An acidic protein surface interleaved with hydrophobic patches poses an awkward chemical problem. Burying nonpolar groups is favorable, but stripping water from a carboxylate is costly unless a hydrogen bond or an opposite charge repays the loss. Our nanobody faced such a surface on the PINc domain of the endoribonuclease Nob1 from Pyrococcus abyssi.

The target sequence was: LKLVLDSSVFIQGLDIEGYTTPKVVDEVKDRESRILLESLISSGKVKVVEPSKEALRAVKNAALKTGEIEELSEADLEVLALAYELKAEVFSDDYNVQN

The starting nanobody was: QVQLVESGGGLVQPGGSLRLSCVASGFTARLRFLGYIGWFRQAPGKEREGLSRIGLFLRDNTSYSDSVKGRFTISRDNAKNTVYLQMNSLKPEDTAVYYCARLRNYRLSTGTADYWGQGTQVTVSS

Backbone model:
Amino acid sequence: LKLVLDSSVFIQGLDIEGYTTPKVVDEVKDRESRILLESLISSGKVKVVEPSKEALRAVKNAALKTGEIEELSEADLEVLALAYELKAEVFSDDYNVQN
Amino acid sequence: QVQLVESGGGLVQPGGSLRLSCVASGFTARLRFLGYIGWFRQAPGKEREGLSRIGLFLRDNTSYSDSVKGRFTISRDNAKNTVYLQMNSLKPEDTAVYYCARLRNYRLSTGTADYWGQGTQVTVSS
């Protein structure tokens, strides 16, 4: 199972094995989240991989066609591109208010 | 805001086929691009069980439960914001209310579902 992890995984303190991207790493600023992320990278549990230029272009072009590219961060674009490139699943655990 | 609407249920004979549709609306870009849509069902007196799910946007990653693998096929039409469940070789034990849900991640579980449709009844009977 290949997983690409977005920043919300680390911000929520989840200890999950998988891939992430340079922009996700840059986006994690909180001290506690940063310590967790660096520990997971150091142990090899999380691998930082840059998506290919071709995958990034494909994702950006598709988001441009929908007019939604400005609603996606650079980290979001990299996560999508890497998941597309690796045919991986995405693990995003953003909490939503129940109603 | 966020809405999921199922359709396509009905009465069908054993061995028959149905195609369910799940139309999604009101999703933000992030919810749509990073998320999944899954199909679940619930028979009377039973817990809601996951059947299949598919990635959204450019991702076509699919997963199926063992109970429906080989008989059901999940697909989607991005232009229509619609996810389909093609159900073949239907059996009486497939009788249930079928729901679509938006899932926060790849796991096919009610615990990862944050938005649900209202459901559509499928009845398999002679």

Residues are numbered sequentially along each chain, without an antibody numbering scheme. Every structure and effect described here came from computational prediction, not measurement. Each variant was built on, and compared with, the best design so far, which I will call the incumbent.

## Variant 1: F33W and R59V

With F33W in CDR1 and R59V in CDR2, predicted affinity was essentially unchanged, and the starting design stayed. The binder's Phe33 had nestled among the target's Ala63, Glu68, Leu72 and Leu80. Tryptophan occupied the same pocket, reached Ala62 and hydrogen-bonded to Glu68, while position 59 traded target Val90 for Tyr84. Salt bridges to target Asp93 and Asp94 disappeared elsewhere, perhaps offsetting any gain.

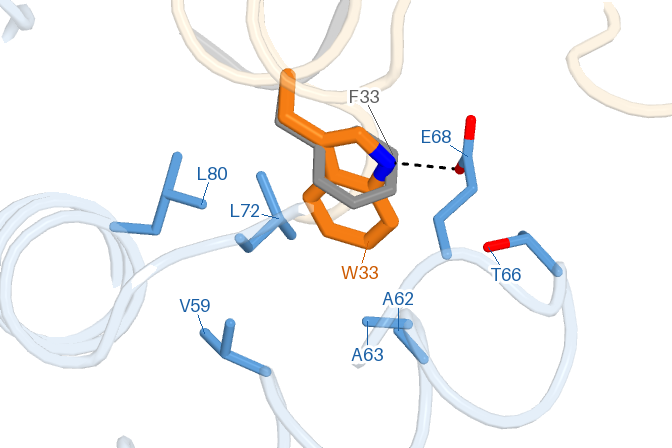
F33W is shown with the old side chain in gray, the new one in orange and target residues, including Ala62, Glu68 and Leu80, in blue. Dashes in these pictures mark polar contacts in a single prediction; the text counts only contacts that most of the models share.

## Variant 2: R30N and F33V

The CDR1 pair R30N and F33V ranked far lower. The binder's Arg30 had formed salt bridges with target Asp6, Asp76 and Asp94, which neutral asparagine cannot do, and valine offered much less bulk than Phe33. Removing charge and ring together probably cost too much, although the variant could not be placed reliably enough to read new contacts.

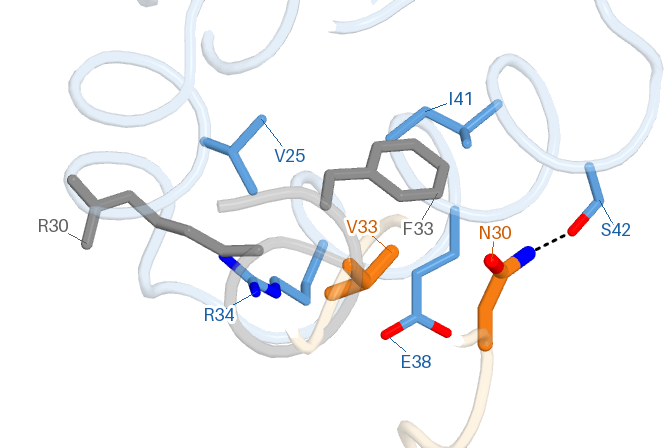
R30N and F33V are drawn with target Val25, Arg34, Glu38 and Ile41, with the old binder overlaid on the new pose.

## Variant 3: N105Y and R107W

In CDR3, N105Y and R107W gave what was expected to be a much weaker binder. Both original side chains had rested against the target's Phe91. Surrounding one ring with others can be favorable, but here there may have been too little room. That remained a guess, because the modelled binding mode was uncertain.

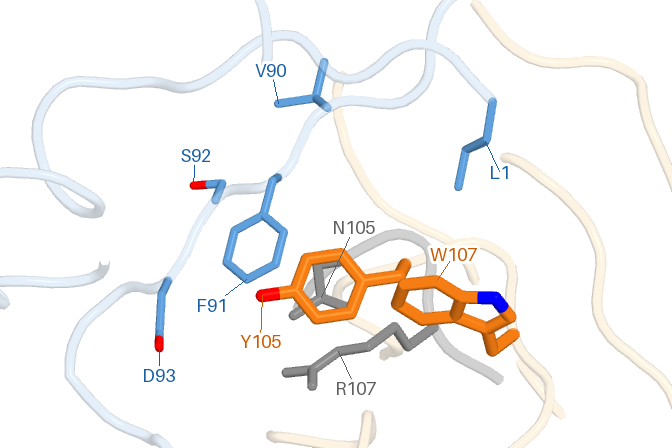
N105Y and R107W appear with target Leu1, Val90, Phe91, Ser92 and Asp93.

## Variant 4: Y36N and D114V

Predicted affinity was far lower with Y36N and D114V. The binder's Tyr36 had hydrogen-bonded to target Glu89 and the Val90 backbone, whereas its Asp114 only grazed target Asn96. No trustworthy arrangement emerged. I suspect asparagine was too short to reach the strand, though either substitution could have been responsible.

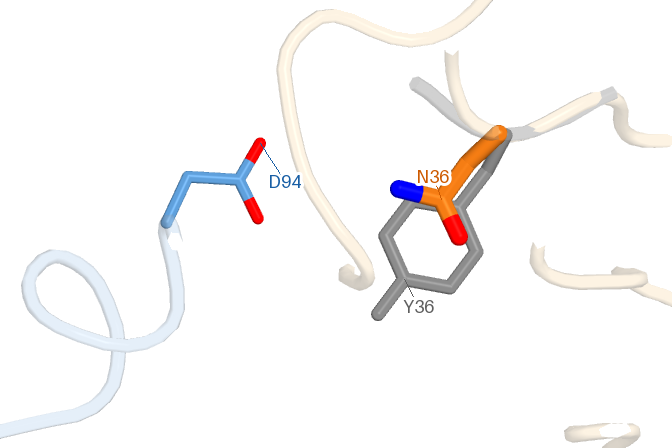
Y36N is shown with target Asp94, with the old binder superimposed on the new pose.

## Variant 5: F57M and Y115N

Combining F57M with Y115N left the design ranked slightly lower. Binder position 57 moved from target Ala62 to Thr66, and position 115 lost a faint contact with Asn96. Farther away, the binder's Arg30 gave up Asp6 and Asp94 for Val97 and Asn99, and its Arg104 lost the salt bridge to Asp93. The new contacts may not quite have repaid the lost charge pairing.

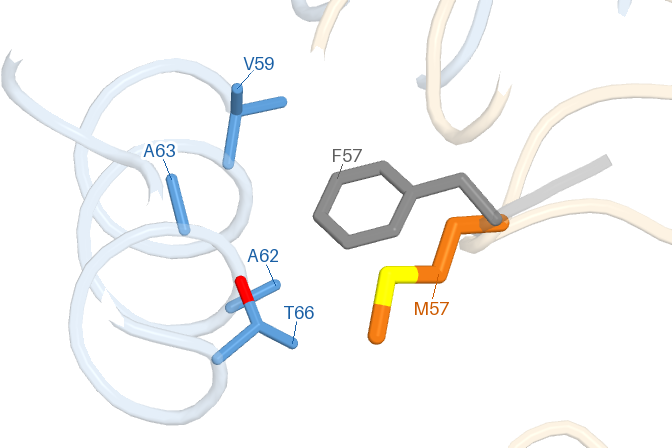
F57M is seen beside target Val59, Ala62, Ala63 and Thr66.

## Variant 6: F33Y and R59N

With F33Y and R59N, predicted affinity was slightly higher, and this became the incumbent. The binder's Tyr33 kept the pocket contacts of phenylalanine and added hydrogen bonds to target Thr66 and Glu68. Its Asn59 had no consistent partner, where arginine had lain against Val90. A hydroxyl satisfying the pocket's polar rim was an appealing explanation, but the substitutions were not tested separately.

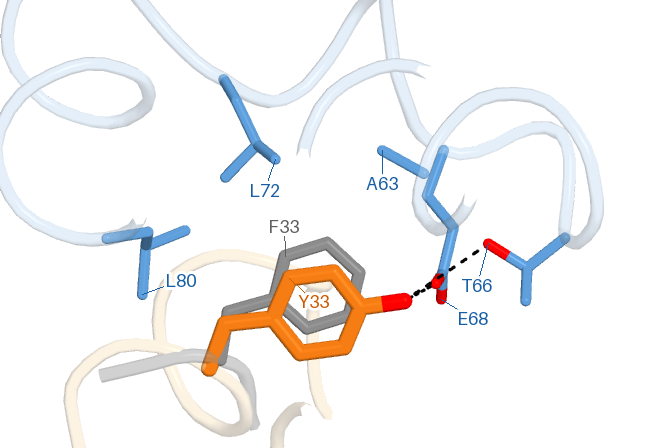
F33Y is shown among target Ala63, Thr66, Glu68, Leu72 and Leu80.

## Variant 7: Y33K and F57L

The variant carrying Y33K and F57L was expected to be a weaker binder than the new incumbent. Lys33 left the pocket for a salt bridge with target Asp76. Leu57 settled against target Glu68 and Leu72, away from the Val59, Ala62 and Leu80 patch that phenylalanine had covered. The binder's Arg30 also lost Asp6. New charge pairing apparently could not make up for this rearrangement.

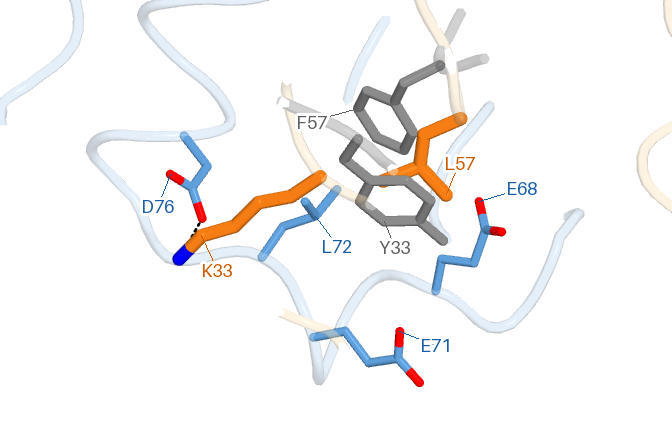
Y33K and F57L appear with target Glu68, Glu71, Leu72 and Asp76, with the old binder laid over the new pose.

## Variant 8: Y33Q and F57M

At the same positions, Y33Q and F57M ranked lower. Glutamine still hydrogen-bonded to target Glu68 and touched Leu80, but lost Ala63, Leu72 and the bond to Thr66. Methionine again left the hydrophobic patch for Thr66. Flexible chains seemed to be poor replacements for broad, rigid rings on this helical surface.

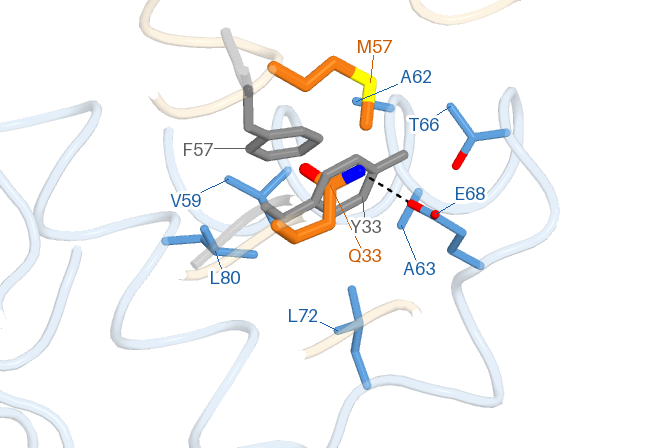
Y33Q and F57M are drawn with target residues including Ala62, Thr66, Glu68 and Leu80.

## Variant 9: N59T and N105T

Predicted affinity was lower after N59T and N105T. The binder's Asn105 had leaned on target Phe91 and hydrogen-bonded to the Ser92 backbone. Thr105 merely skimmed that stretch, and Thr59 only brushed target Tyr84. Threonine holds its polar group closer to the main chain, so it may have lacked the reach needed at 105. Binder Asn61 also lost its bond to the Ala88 backbone.

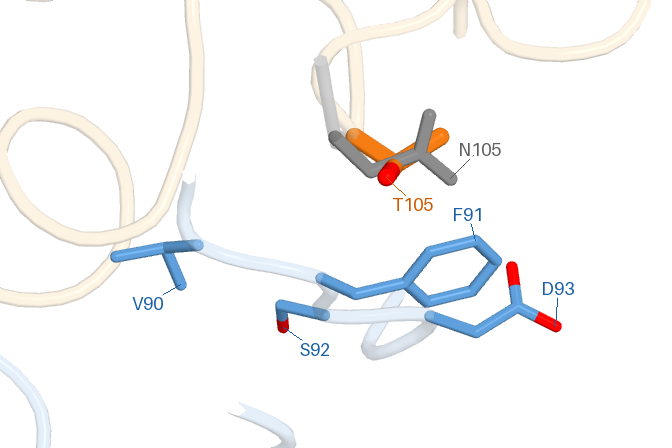
N105T is shown alongside target Val90, Phe91, Ser92 and Asp93.

## Variant 10: L34F and N59T

Pairing L34F with N59T produced a lower-ranked design. The binder's Leu34 had touched target Leu80, and phenylalanine extended this to Asp76, Val79, Val90 and Ser92, while Thr59 met Tyr84. However, hydrogen bonds from binder Ala29 to Glu71 and from binder Asn61 to Ala88 vanished. The larger ring may have nudged its neighbors out of position, although the Ala88 bond had also gone in the other N59T variant.

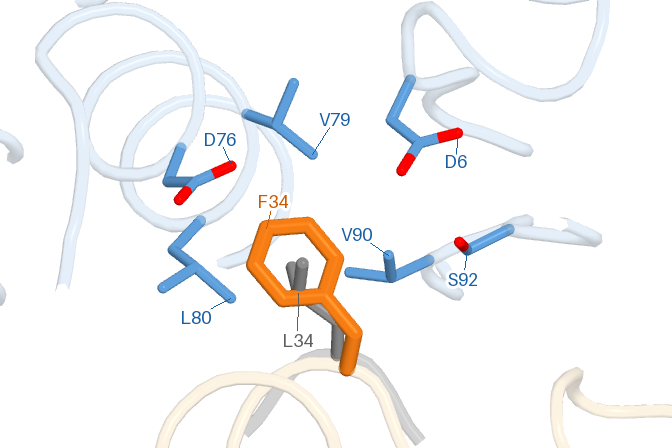
L34F is seen amid target Asp6, Asp76, Val79, Leu80, Val90 and Ser92.

## Variant 11: A29Y and R30F

A29Y with R30F ranked about level with the incumbent, which was retained. The binder's Ala29 had sat against target Glu68, Glu71 and Leu72, but tyrosine only grazed Thr66. Phe30 lay on Glu68, without arginine's aspartate salt bridges. The nanobody shifted, bringing its Leu31 onto target Ala62 and Ala63 and costing Tyr33 its hydrogen bonds. A different binding arrangement may therefore have compensated for losing Arg30.

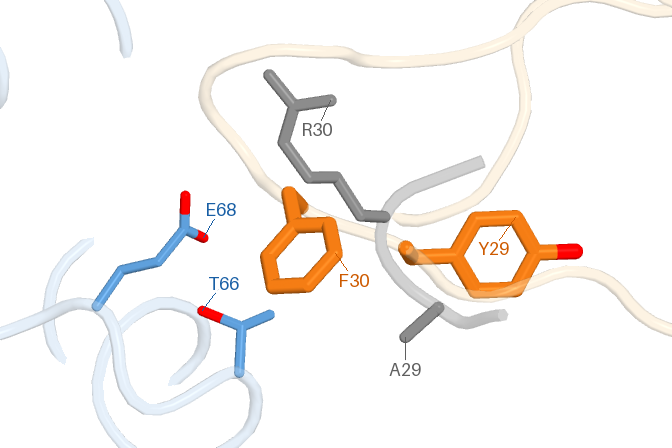
A29Y and R30F appear with target Thr66 and Glu68, with the old binder aligned onto the new pose.

## Variant 12: N61F and Y106P

N61F and Y106P were expected to make a slightly stronger binder, and both were carried forward. Phe61 replaced asparagine's hydrogen bonds with packing along target Lys87, Ala88 and Glu89, a reminder that even charged residues offer nonpolar carbon. Pro106 kept tyrosine's contacts with target Glu89 and Phe91 but released Leu1 and Leu3. Binder Leu34 gained Val90, while Tyr36 lost its bond to Glu89. A snugger fit along the strand may have outweighed the lost hydrogen bonds.

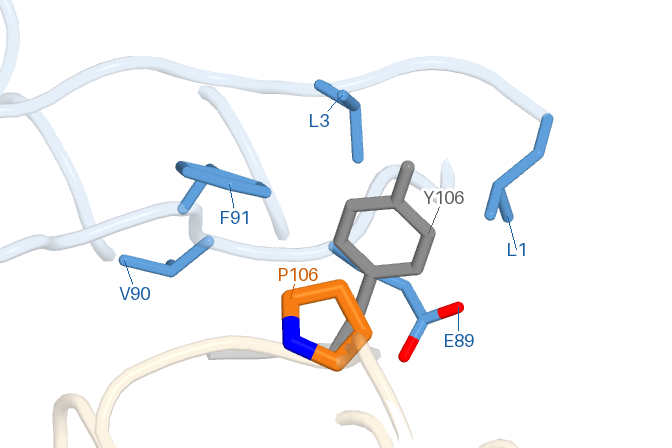
Y106P is drawn with target Leu1, Leu3, Glu89, Val90 and Phe91.

## Variant 13: L31E and G55S

Adding L31E and G55S gave higher predicted affinity and a new incumbent. Neither original residue had a persistent target contact. Afterward, Glu31 only brushed target Asn96, Ser55 still had no partner, and some contacts elsewhere were lost. The contacts did not explain this result. Replacing an exposed leucine or restraining a flexible glycine might have favored the bound loop shapes, but that was speculation.

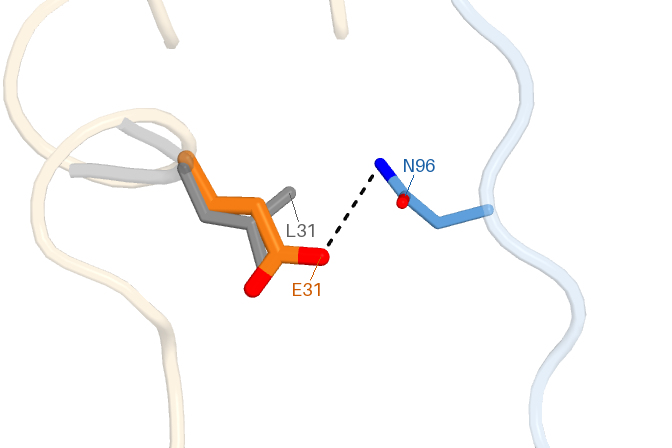
L31E is shown near target Asn96.

## Variant 14: N59R and F61E

The CDR2 substitutions N59R and F61E ranked lower than that incumbent. Arg59 kept asparagine's contact with target Tyr84 but approached the positive Lys87. Glu61 surrendered much of the ring's packing and put a negative charge beside target Glu89. Repulsion at either position was a plausible cause.

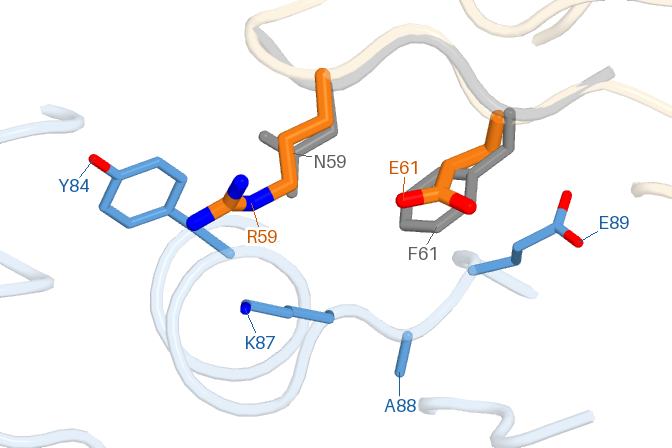
N59R and F61E are seen with target Tyr84, Lys87, Ala88 and Glu89.

## Variant 15: D114N and Y115H

A weaker binder was expected from D114N and Y115H. The old residues had made only glancing contact with target Asp94 and Val97. Both new ones pressed against Val97 and Gln98, and His115 hydrogen-bonded to Asn99 and the Val97 backbone. These richer contacts did not account for the decline, though they involved the end of the target chain, which may be too mobile to offer much.

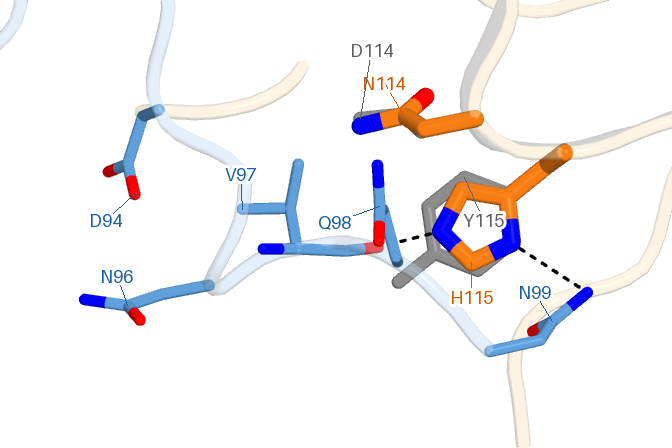
D114N and Y115H appear beside target Asp94 and Asn96 through Asn99.

## Variant 16: L58W and F61Y

With L58W and F61Y, predicted affinity came out lower. Trp58 added target Ala58 and Val59 to leucine's Tyr84 contact, and Tyr61 kept the ring's packing while hydrogen-bonding to the Lys87 and Ala88 backbone. Meanwhile the binder's Arg30, Tyr33 and Phe57 lost packing against Asp76, Ala63 and Val59, respectively. Extra bulk at the edge may have loosened the center.

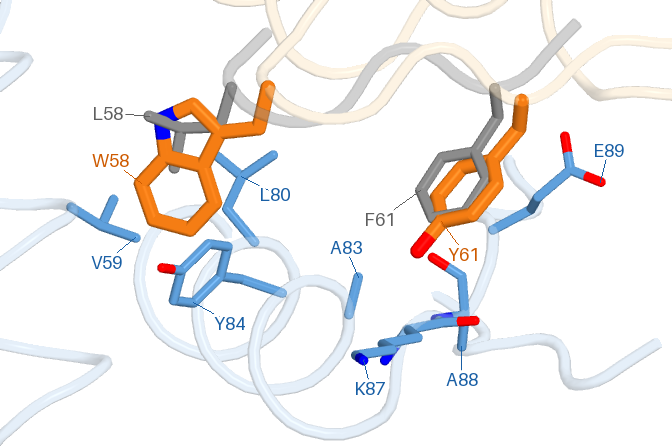
L58W and F61Y are shown with target residues including Val59, Tyr84, Lys87 and Ala88.

## Variant 17: A29R and N59Q

A29R together with N59Q ranked far lower. Arg29 exchanged alanine's contacts with target Glu68 and Glu71 for hydrogen bonds to Thr66 and the backbone of Ala63, Gly67, Ile69 and Glu70. Gln59 stayed on Tyr84 and added a bond to its backbone. However, target Glu68 lost its salt bridge with binder Arg32 and its hydrogen bond with Tyr33. The long arginine may have disrupted a network worth more than its own contacts.

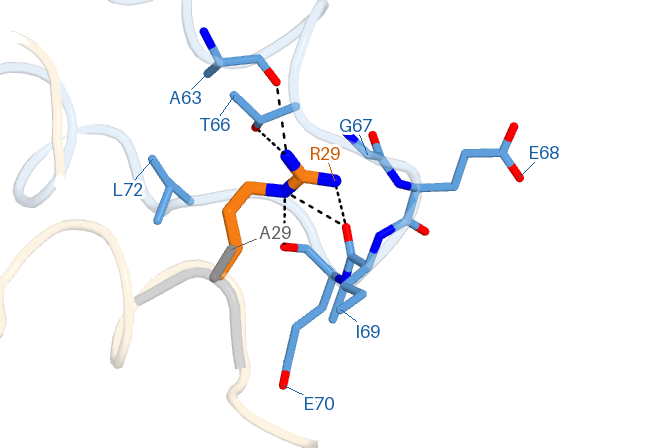
A29R is drawn with target Ala63, Thr66 through Glu70, and Leu72.

## The resulting design and its lessons

The best design overall was variant 13, carrying L31E, F33Y, G55S, R59N, N61F and Y106P. Its modelled interface was confident, and it ranked far higher than the start.

Its sequence was: QVQLVESGGGLVQPGGSLRLSCVASGFTARERYLGYIGWFRQAPGKEREGLSRISLFLNDFTSYSDSVKGRFTISRDNAKNTVYLQMNSLKPEDTAVYYCARLRNPRLSTGTADYWGQGTQVTVSS

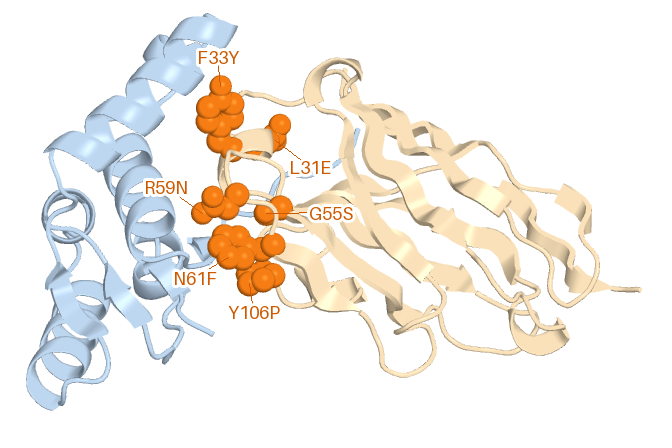
The whole final complex shows the target in pale blue, the binder in pale orange and the side chains changed from the start as orange spheres.

So what did this target want? Because substitutions came in pairs, preferences at single positions remained inferences. On the helical surface, the predictions favored aromatic rings at binder positions 33 and 57, with Tyr33 also satisfying target Thr66 and Glu68, and leucines at 34 and 58. The target's acids were met by binder Arg30 at the aspartate cluster, Arg32 at Glu68, Arg53 at Glu89 and Arg104 at Asp93. Along the strand, the favored design used Tyr36 and Asn105 for hydrogen bonds to the target backbone, and Phe61, Pro106 and Arg107 for packing. It also kept a small Ala29, a neutral Asn59, and the unexplained pairing of Glu31 with Ser55.

The predictions disfavored variants that removed the rings at binder positions 33, 36 or 57, put large aromatics at both 105 and 107, or set like charges beside target Lys87 and Glu89. Above all, they gave little reward for extra contacts that came at the expense of the CDR1 network around target Glu68 and Glu71.